The starting design is an antibody Fv modelled against the strands, loops and an adjoining helix of ribosome maturation factor RimM from a Bacillota bacterium. All structures and binding outcomes here are computed, not measured.

Target: MFVTVGIISGTFGVRGELRVAPTSDHPDRLRTLPNLQVFVYKDGIRDPYRVLQAREQRSFWYLRLEGINTREQAQALIGGELQISKQNVLPLPAGEYYIFQIIGLQVETEAGVVLGEIVDVLQPGANDVYVVRNSQGHELLIPAIKQVVLNIDLAAKRMLIRPLPGLLDIEDESHAN

Starting design, numbered sequentially along each chain: VH: QVQLTESGPGLVAPSQSLSITCTVSGFSLTDYFVHWVRQPPGKGLEWLVVIAWDGDTNYNSALKSRLSISKDNSKSQVFLKMNSLQTDDTAMYYCARDEAMEYWGQGTTLTVSS VL: DIELTQSPATLSVTPGDSVSLSCRASQSVVFSLHWYQQKSHESPRLLIKYISQSLSGIPSRFSGSGSGTDFTLSINSVETEDFGMYFCQQDTFSSTTFGGGTKLEIK

Structure prediction before any mutation:
């Protein structure tokens, strides 16, 4: 799994430096790029490169990639997507998660009841709402608040919740089943 | 309040060398690209060279053997040098800031004539 | 090197007409294509950056469109102050290139 962090929009100089228009949300992304393995995805082909240098000017990043040493080599990459592997996405502070980390988690209650998988995250204003779909296609809306969401285990792909009174009444599947 | 101002000798003989200066204000040369662009009388714009905030440069390949660019960040000045002047180097010379050149100087005229 | 070909070389119009100026690149410039206006005895003025991005102080009658290799500057209802030269510029590759220009003149 790969995440696009920028578009290669041009080159600079004669030594292979790339101008990248960033698409990343994280404010510190540039600082993490030196020595990181990145990928350039262009025309259906993804090639790995190691970042030697990264610098910022206004709204662009200027990168040097190992093995890209000439204007011609750099020009061949123009129009490509700059990508990182999913495991190299910059971690958020404790208790914060990217939406892609939340999508796909299995939701269970403290009592061990499996409610389903998170398929969407709604952002209506006051707090996020997780859309949980069970194996039969029924959806529950779970508020992303501390009283309800007790634990998120990304390695196990699980979210542990404590339902508020009435939260599961809409489902009523436990009663019918 | 961003300003760029070019200054140069005005008239130079063929085969001589030229130095022109772009003096900037309202921004730091450590933060922006500065370009030189010229325009012969009645003709279009020709890009010559850029210097980046960190001093890296890129030259018009057709002219690179005759051009050099440098800057002094503390004096807010960018310098263009051109060797082996010929009459077809007669043009208005501009400096400009950024990749999409939003800020231009007023230009300085160079006439190359015996 | 990227060549930018502007057409037509001259466009004669009456104030109030709407016009389109063409810029064609010899290779894709992705989205790094900009438009300038230059009036007699003045420095160039940036009108549109990155194909279609507006700038503060530029009248809304100016707009840009296009992609890849074919780009257009549109002027909706030309005013007398709009007559002059128009240049496109790319900065996608290491060398910046300007087009040859289109002269917009009164008919």
């Amino acid at each position: 799994m790969f995440v696009t962090v920028g578009i290669i929009s041009g080159t600079f100089g004669v030594r292979g430096e790339l101008r990248v228009a960033p698409t990343s949300d994280h404010p510190d992304r540039l600082r993490t790029l030196p020595n990181l393995q990145v990928f350039v995805y262009k025309d259906g082909i993804r090639d790995p490169y190691r970042v030697l240098q990264a610098r910022e000017q206004r709204s662009f990043w200027y990168l040097r990639l190992e093995g890209i040493n000439t204007r011609e080599q750099a020009q061949a990459l123009i129009g490509g997507e700059l990508q990182i592997s999913k495991q190299n996405v910059l971690p958020l502070p404790a208790g914060e998660y990217y939406i892609f980390q939340i999508i796909g988690l299995q939701v269970e209650t403290e009592a061990g009841v499996v409610l389903g998988e998170i398929v969407d995250v709604l952002q209506p204003g006051a707090n996020d709402v997780y859309v949980v779909r069970n194996s039969q296609g029924h959806e529950l809306l779970i508020p992303a608040i501390k009283q309800v969401v007790l634990n998120i285990d990304l390695a196990a792909k699980r979210m542990l919740i404590r339902p508020l009174p009435g939260l599961l009444d809409i489902e009523d599947e436990s009663h019918a089943n | 309040q961003v300003q760029l101002t070019e200054s140069g000798p005005g008239l130079v003989a063929p085969s001589q060398s030229l130095s022109i200066t772009c003096t900037v204000s309202g921004f730091s040369l450590t933060d922006y690209f500065v370009h030189w662009v010229r325009q012969p009388p009645g003709k279009g714009l020709e890009w010559l060279v850029v210097i980046a905030w960190d001093g890296d440069t890129n030259y018009n390949s057709a002219l690179k053997s005759r051009l050099s660019i440098s800057k002094d960040n503390s004096k807010s000045q960018v310098f263009l040098k051109m060797n082996s002047l010929q009459t077809d180097d007669t043009a208005m010379y501009y400096c400009a800031r950024d990749e999409a050149m939003e800020y231009w100087g007023q230009g300085t005229t160079l006439t190359v004539s015996s | 090197d990227i060549e930018l070909t502007q057409s037509p070389a001259t466009l004669s119009v009456t104030p109030g007409d709407s016009v389109s100026l063409s810029c064609r690149a010899s290779q894709s410039v992705v989205f790094s294509l900009h438009w300038y206006q230059q009036k007699s005895h003045e420095s160039p003025r940036l009108l549109i950056k990155y194909i279609s991005q507006s700038l503060s102080g530029i009248p809304s009658r100016f707009s840009g469109s296009g992609s890849g290799t074919d780009f257009t500057l549109s002027i909706n209802s030309v005013e007398t102050e709009d007559f002059g030269m128009y240049f496109c510029q790319q900065d996608t590759f290491s060398s910046t290139t300007f087009g040859g220009g289109t002269k917009l003149e009164i008919k």

Heavy-chain F33, V50, A52 and W53 cover target F12 and Y62, while light-chain aromatics lie against target I7, F60 and I78. Binder aspartates form salt bridges with target R15, R19, R55 and R58.

The first variant, heavy-chain N58H, replaces an asparagine that hydrogen-bonds to target R71. Computed binding goes down sharply, and the starting sequence remains the working design. No reliable pose emerges, so a poor fit of the larger ring beside the arginine is only a conjecture.

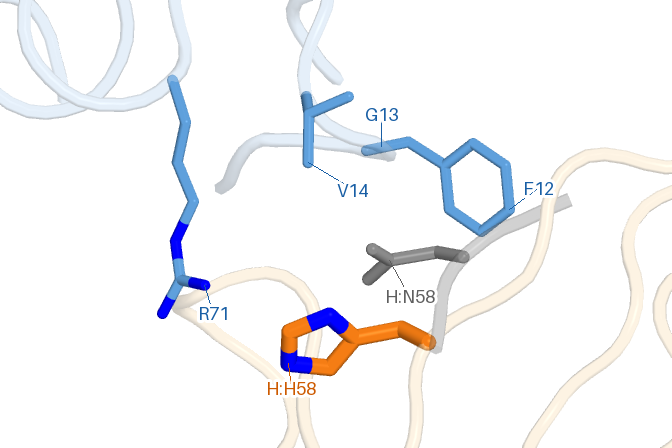
Heavy-chain N58H, with the old side chain gray, the new one orange, and target F12, G13, V14 and R71 blue. Only one of the repeated predictions is pictured each time, with dashes for its possible hydrogen bonds; only those that persist from model to model count as bonds in the text.

Heavy-chain E99M comes paired with light-chain F93Y. The glutamate hydrogen-bonds to target Y62, and the phenylalanine rests on target Q75 and I78. The pair is superior by the score and is carried forward. Y93 keeps the same partners, M99 only grazes target R19 and Y62, and heavy-chain F33 gains contact with target Q57. Removing a charge near aromatic residues may help, but this variant cannot separate the substitutions.

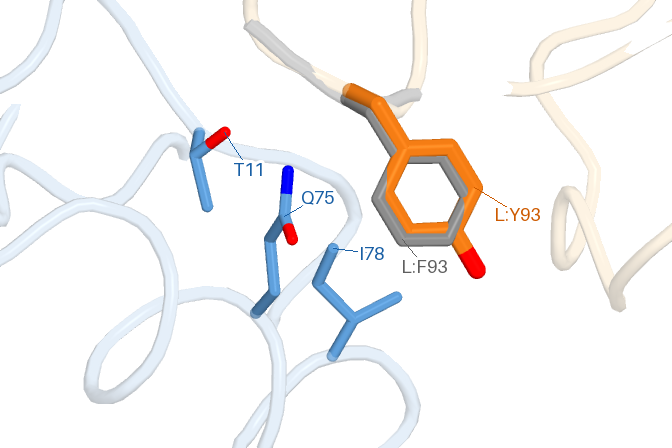
Light-chain F93Y beside target T11, Q75 and I78.

Heavy-chain E102D shortens a CDR-H3 side chain with no lasting target contact. Computed binding goes up, and the substitution is kept. The aspartate also stays clear of the target, so the contacts do not explain the gain.

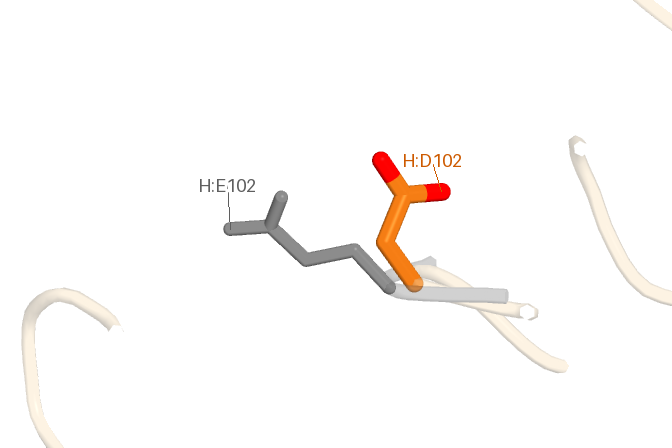
Heavy-chain E102D, with no target residue near enough to draw.

In the same loop, heavy-chain A100G alters another residue that does not steadily touch the target. The variant is inferior by the score, so alanine stays. Glycine adds no contact of its own, although heavy-chain M99 now reaches target F12. Extra loop flexibility may be the cost.

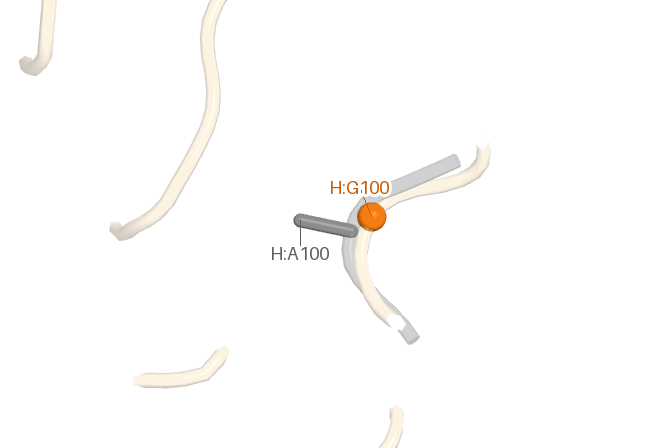
Heavy-chain A100G, with no target residue within drawing range.

Light-chain T92A, S94G and T96Q change CDR-L3 together. T92 touches target I78 and shares a backbone hydrogen bond with target T11. S94 hydrogen-bonds to target T11 and G13 and leans on R71, while the binder's T96 has no stable partner. Computed binding goes up, and all three join the working design. A92 retains the backbone bond but loses I78, G94 only brushes the target, and Q96 remains unengaged. Light-chain S32 gains a hydrogen bond to the backbone of target S9, and heavy-chain M99 meets target F12. Smaller side chains may let the interface settle differently, though no single substitution can be credited.

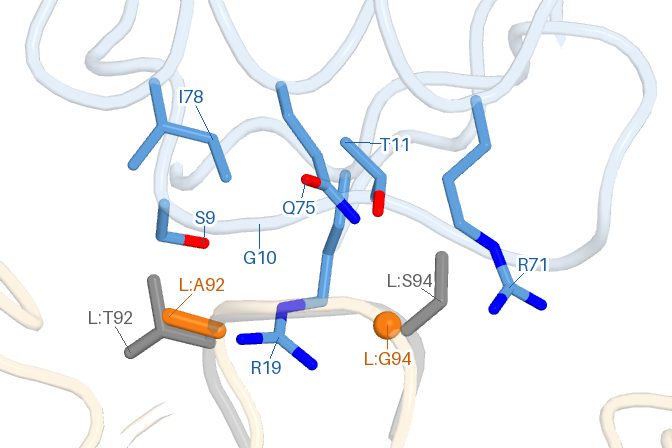
Light-chain T92A and S94G near target S9, T11, R71, Q75 and I78.

Light-chain Y93I exchanges the ring lying on target Q75 and I78 for a branched side chain. By the score it is inferior, and tyrosine is retained. Isoleucine touches the same residues, suggesting that a flat ring covers this surface better.

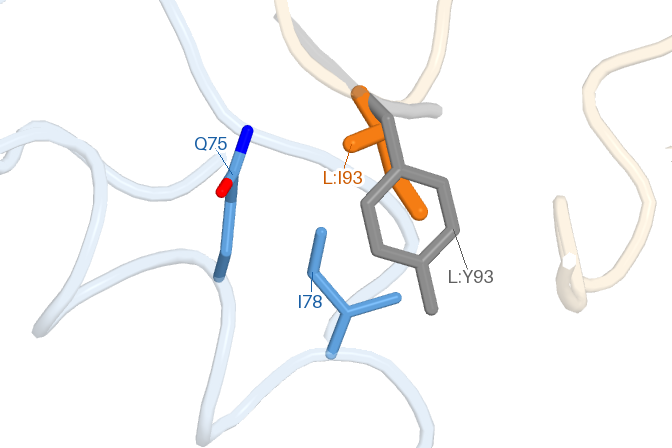
Light-chain Y93I against target Q75 and I78.

Heavy-chain M99E restores the original glutamate where methionine now contacts target F12. Computed binding goes down, so methionine stays. The glutamate regains its hydrogen bond to target Y62 and touches F60, but this probably does not repay the cost of stripping water from a charge among aromatic rings.

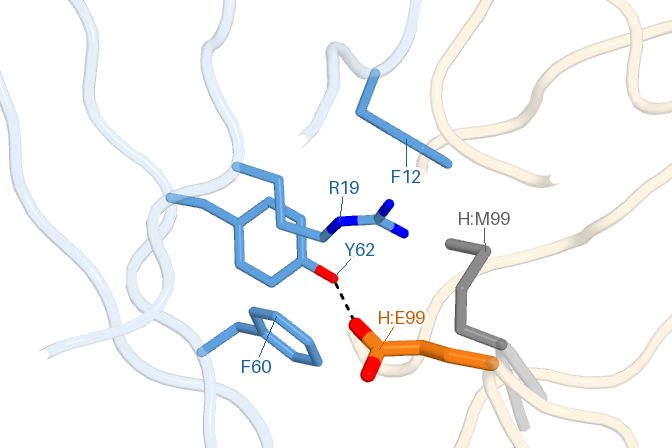
Heavy-chain M99E among target F12, R19, F60 and Y62.

Heavy-chain N58D puts a charge where asparagine sits against target F12 and G13 and hydrogen-bonds to R71. This variant is superior by the score and becomes the working design. Aspartate preserves the packing, forms a salt bridge with R71 and hydrogen-bonds to the G13 backbone. Unlike histidine, it offers a complementary charge in nearly the same shape, which likely explains the difference.

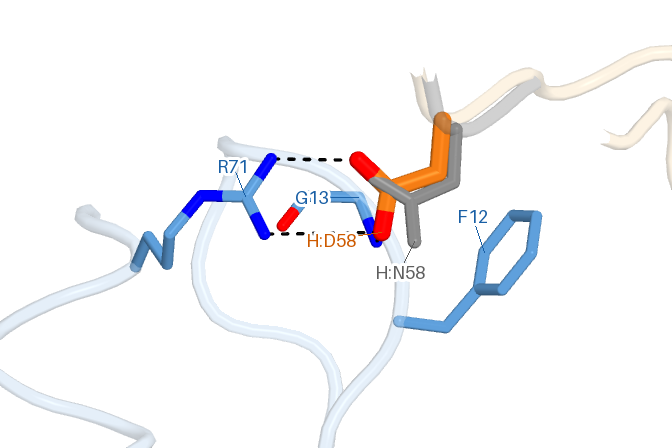
Heavy-chain N58D beside target F12, G13 and R71.

Another variant combines heavy-chain D98L with light-chain F31Y and S95Q. D98 forms a salt bridge with target R58, F31 covers target I7, S9 and A21, and S95 skims target R71. Computed binding goes down steeply, and none is kept. L98 contacts target Q57 and R58 without pairing charges, Y31 loses I7, and Q95 remains marginal. Light-chain D91 loses its backbone hydrogen bond to target R19, while light-chain Y93 gains one to target Q75. The lost salt bridge is a plausible cause, but it is not isolated.

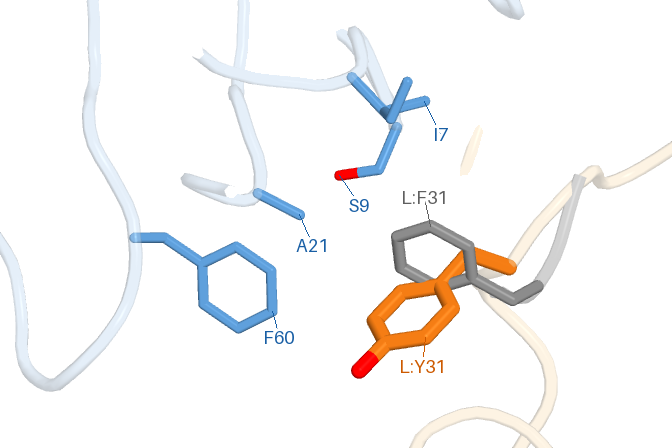
Light-chain F31Y near target I7, S9, A21 and F60.

Light-chain A92V enlarges a residue that binds target T11 through its backbone. The result is inferior by the score, leaving alanine in place. Valine keeps that bond and reaches target I78, but light-chain V30 loses I78 and light-chain S32 loses its bond to target S9. A branched side chain here, like the original threonine, may displace its neighbours.

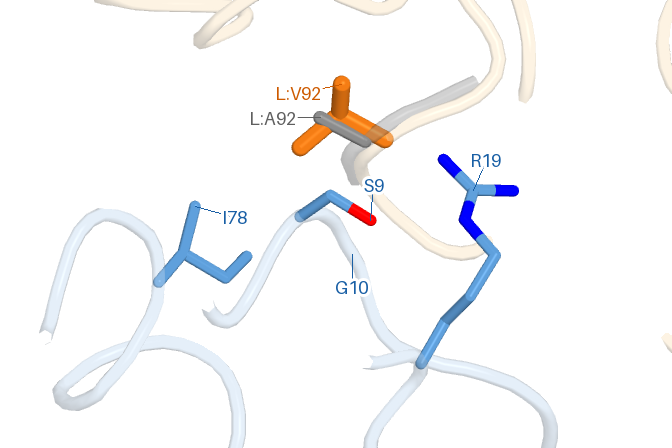
Light-chain A92V near target S9, G10, R19 and I78.

Heavy-chain A52L and D54N are tested with light-chain D91V. A52 rests on target F12, while the aspartates form salt bridges with target R55 and R19, respectively. The combination is far inferior by the score and is dropped. L52 still contacts F12, but N54 scarcely reaches R55, and V91 holds R19 only through its backbone. Heavy-chain M99 gains target R19, and heavy-chain F33 loses target Q57. Losing both salt bridges is the likeliest explanation, although each substitution's share is unknown.

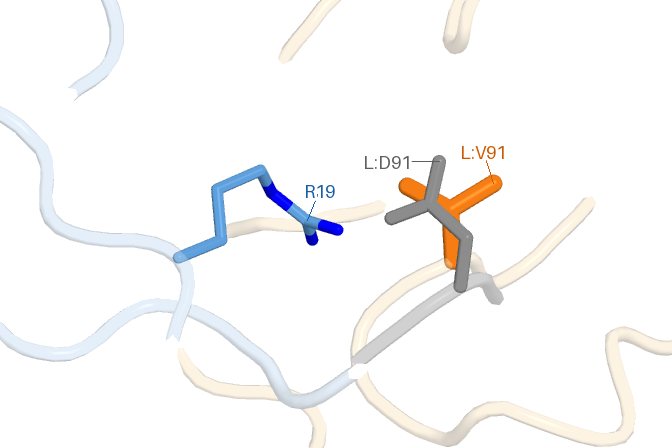
Light-chain D91V beside target R19.

Light-chain Y93F removes the hydroxyl from the ring on target Q75 and I78. Computed binding is essentially unchanged, and the working design keeps tyrosine. Phenylalanine makes the same contacts, so the hydroxyl appears dispensable, and the earlier paired gain probably comes mainly from heavy-chain E99M.

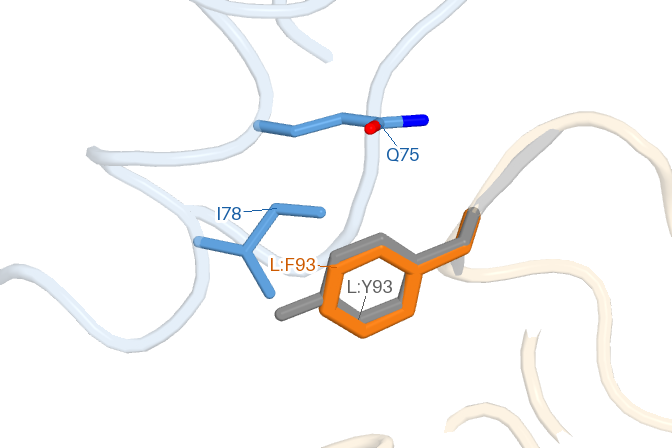
Light-chain Y93F against target Q75 and I78.

Heavy-chain D54E accompanies light-chain S32V and D91V. D54 pairs with target R55, S32 hydrogen-bonds to target S9 and R19, and D91 holds that same R19 by a salt bridge and a backbone bond. Computed binding goes down by a wide margin, and the variant is discarded. Its pose is too uncertain for contacts to be read. Both variants containing D91V fare badly, which suggests, without proving, that R19 needs an acidic partner.

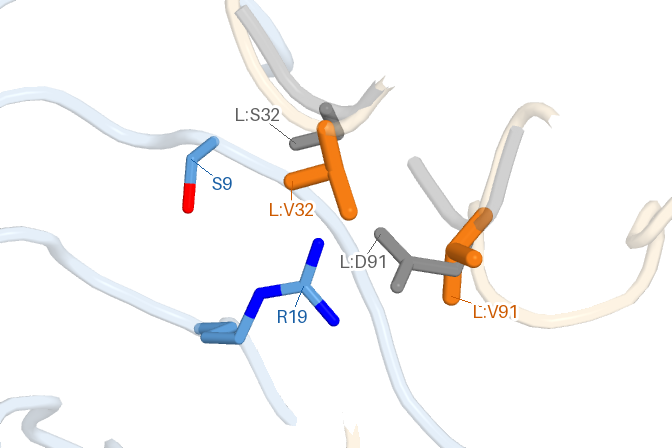
Light-chain S32V and D91V laid onto the earlier design's pose, with target S9 and R19.

Heavy-chain D98E lengthens the acid paired with target R58. The variant is about level by the score, so aspartate stays. Glutamate keeps the salt bridge and adds a hydrogen bond to target Q57, while heavy-chain D56 loses its bridge to target R15. These changes may offset each other.

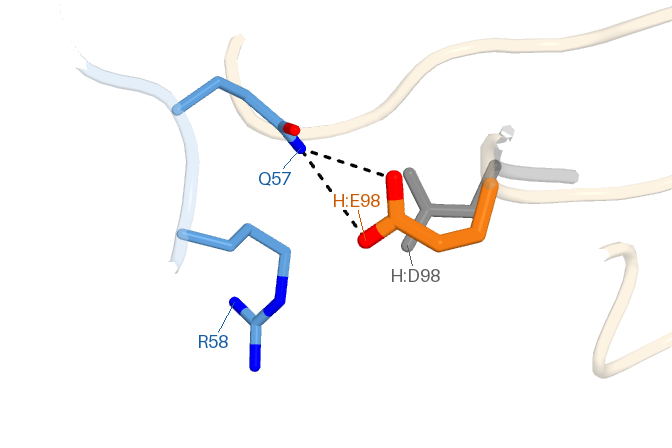
Heavy-chain D98E beside target Q57 and R58.

The best design carries heavy-chain N58D, E99M and E102D with light-chain T92A, F93Y, S94G and T96Q. It is far superior to the start by the score, and its interface is predicted with confidence.

Final design: VH: QVQLTESGPGLVAPSQSLSITCTVSGFSLTDYFVHWVRQPPGKGLEWLVVIAWDGDTDYNSALKSRLSISKDNSKSQVFLKMNSLQTDDTAMYYCARDMAMDYWGQGTTLTVSS VL: DIELTQSPATLSVTPGDSVSLSCRASQSVVFSLHWYQQKSHESPRLLIKYISQSLSGIPSRFSGSGSGTDFTLSINSVETEDFGMYFCQQDAYGSQTFGGGTKLEIK

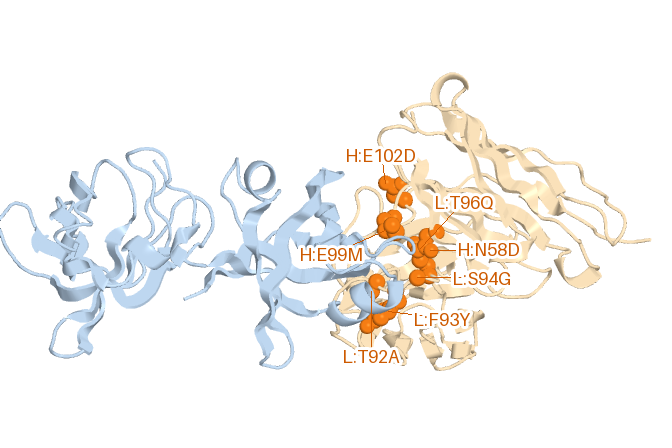
The whole final complex, with the target pale blue, the binder pale orange and the side chains that differ from the start as orange spheres.

Against this target, the predictions favor acids facing the arginines: heavy-chain 58 for target R71, heavy-chain 98 (aspartate or glutamate) for R58, heavy-chain 54 for R55 and light-chain 91 for R19. Only at 58 is the benefit of the acid isolated. They also favor nonpolar cover around target F12 and Y62, supplied by heavy-chain F33, V50, A52 and W53, with methionine preferred to glutamate at heavy-chain 99. In the light chain, an aromatic ring at 93 suits target Q75 and I78, flanked by a small residue at 92 and, less certainly, at 94. The choices they disfavor are histidine at heavy-chain 58, glycine at heavy-chain 100, branched aliphatic side chains at light-chain 92 or 93, and combinations that deprive the target's arginines of their acidic partners.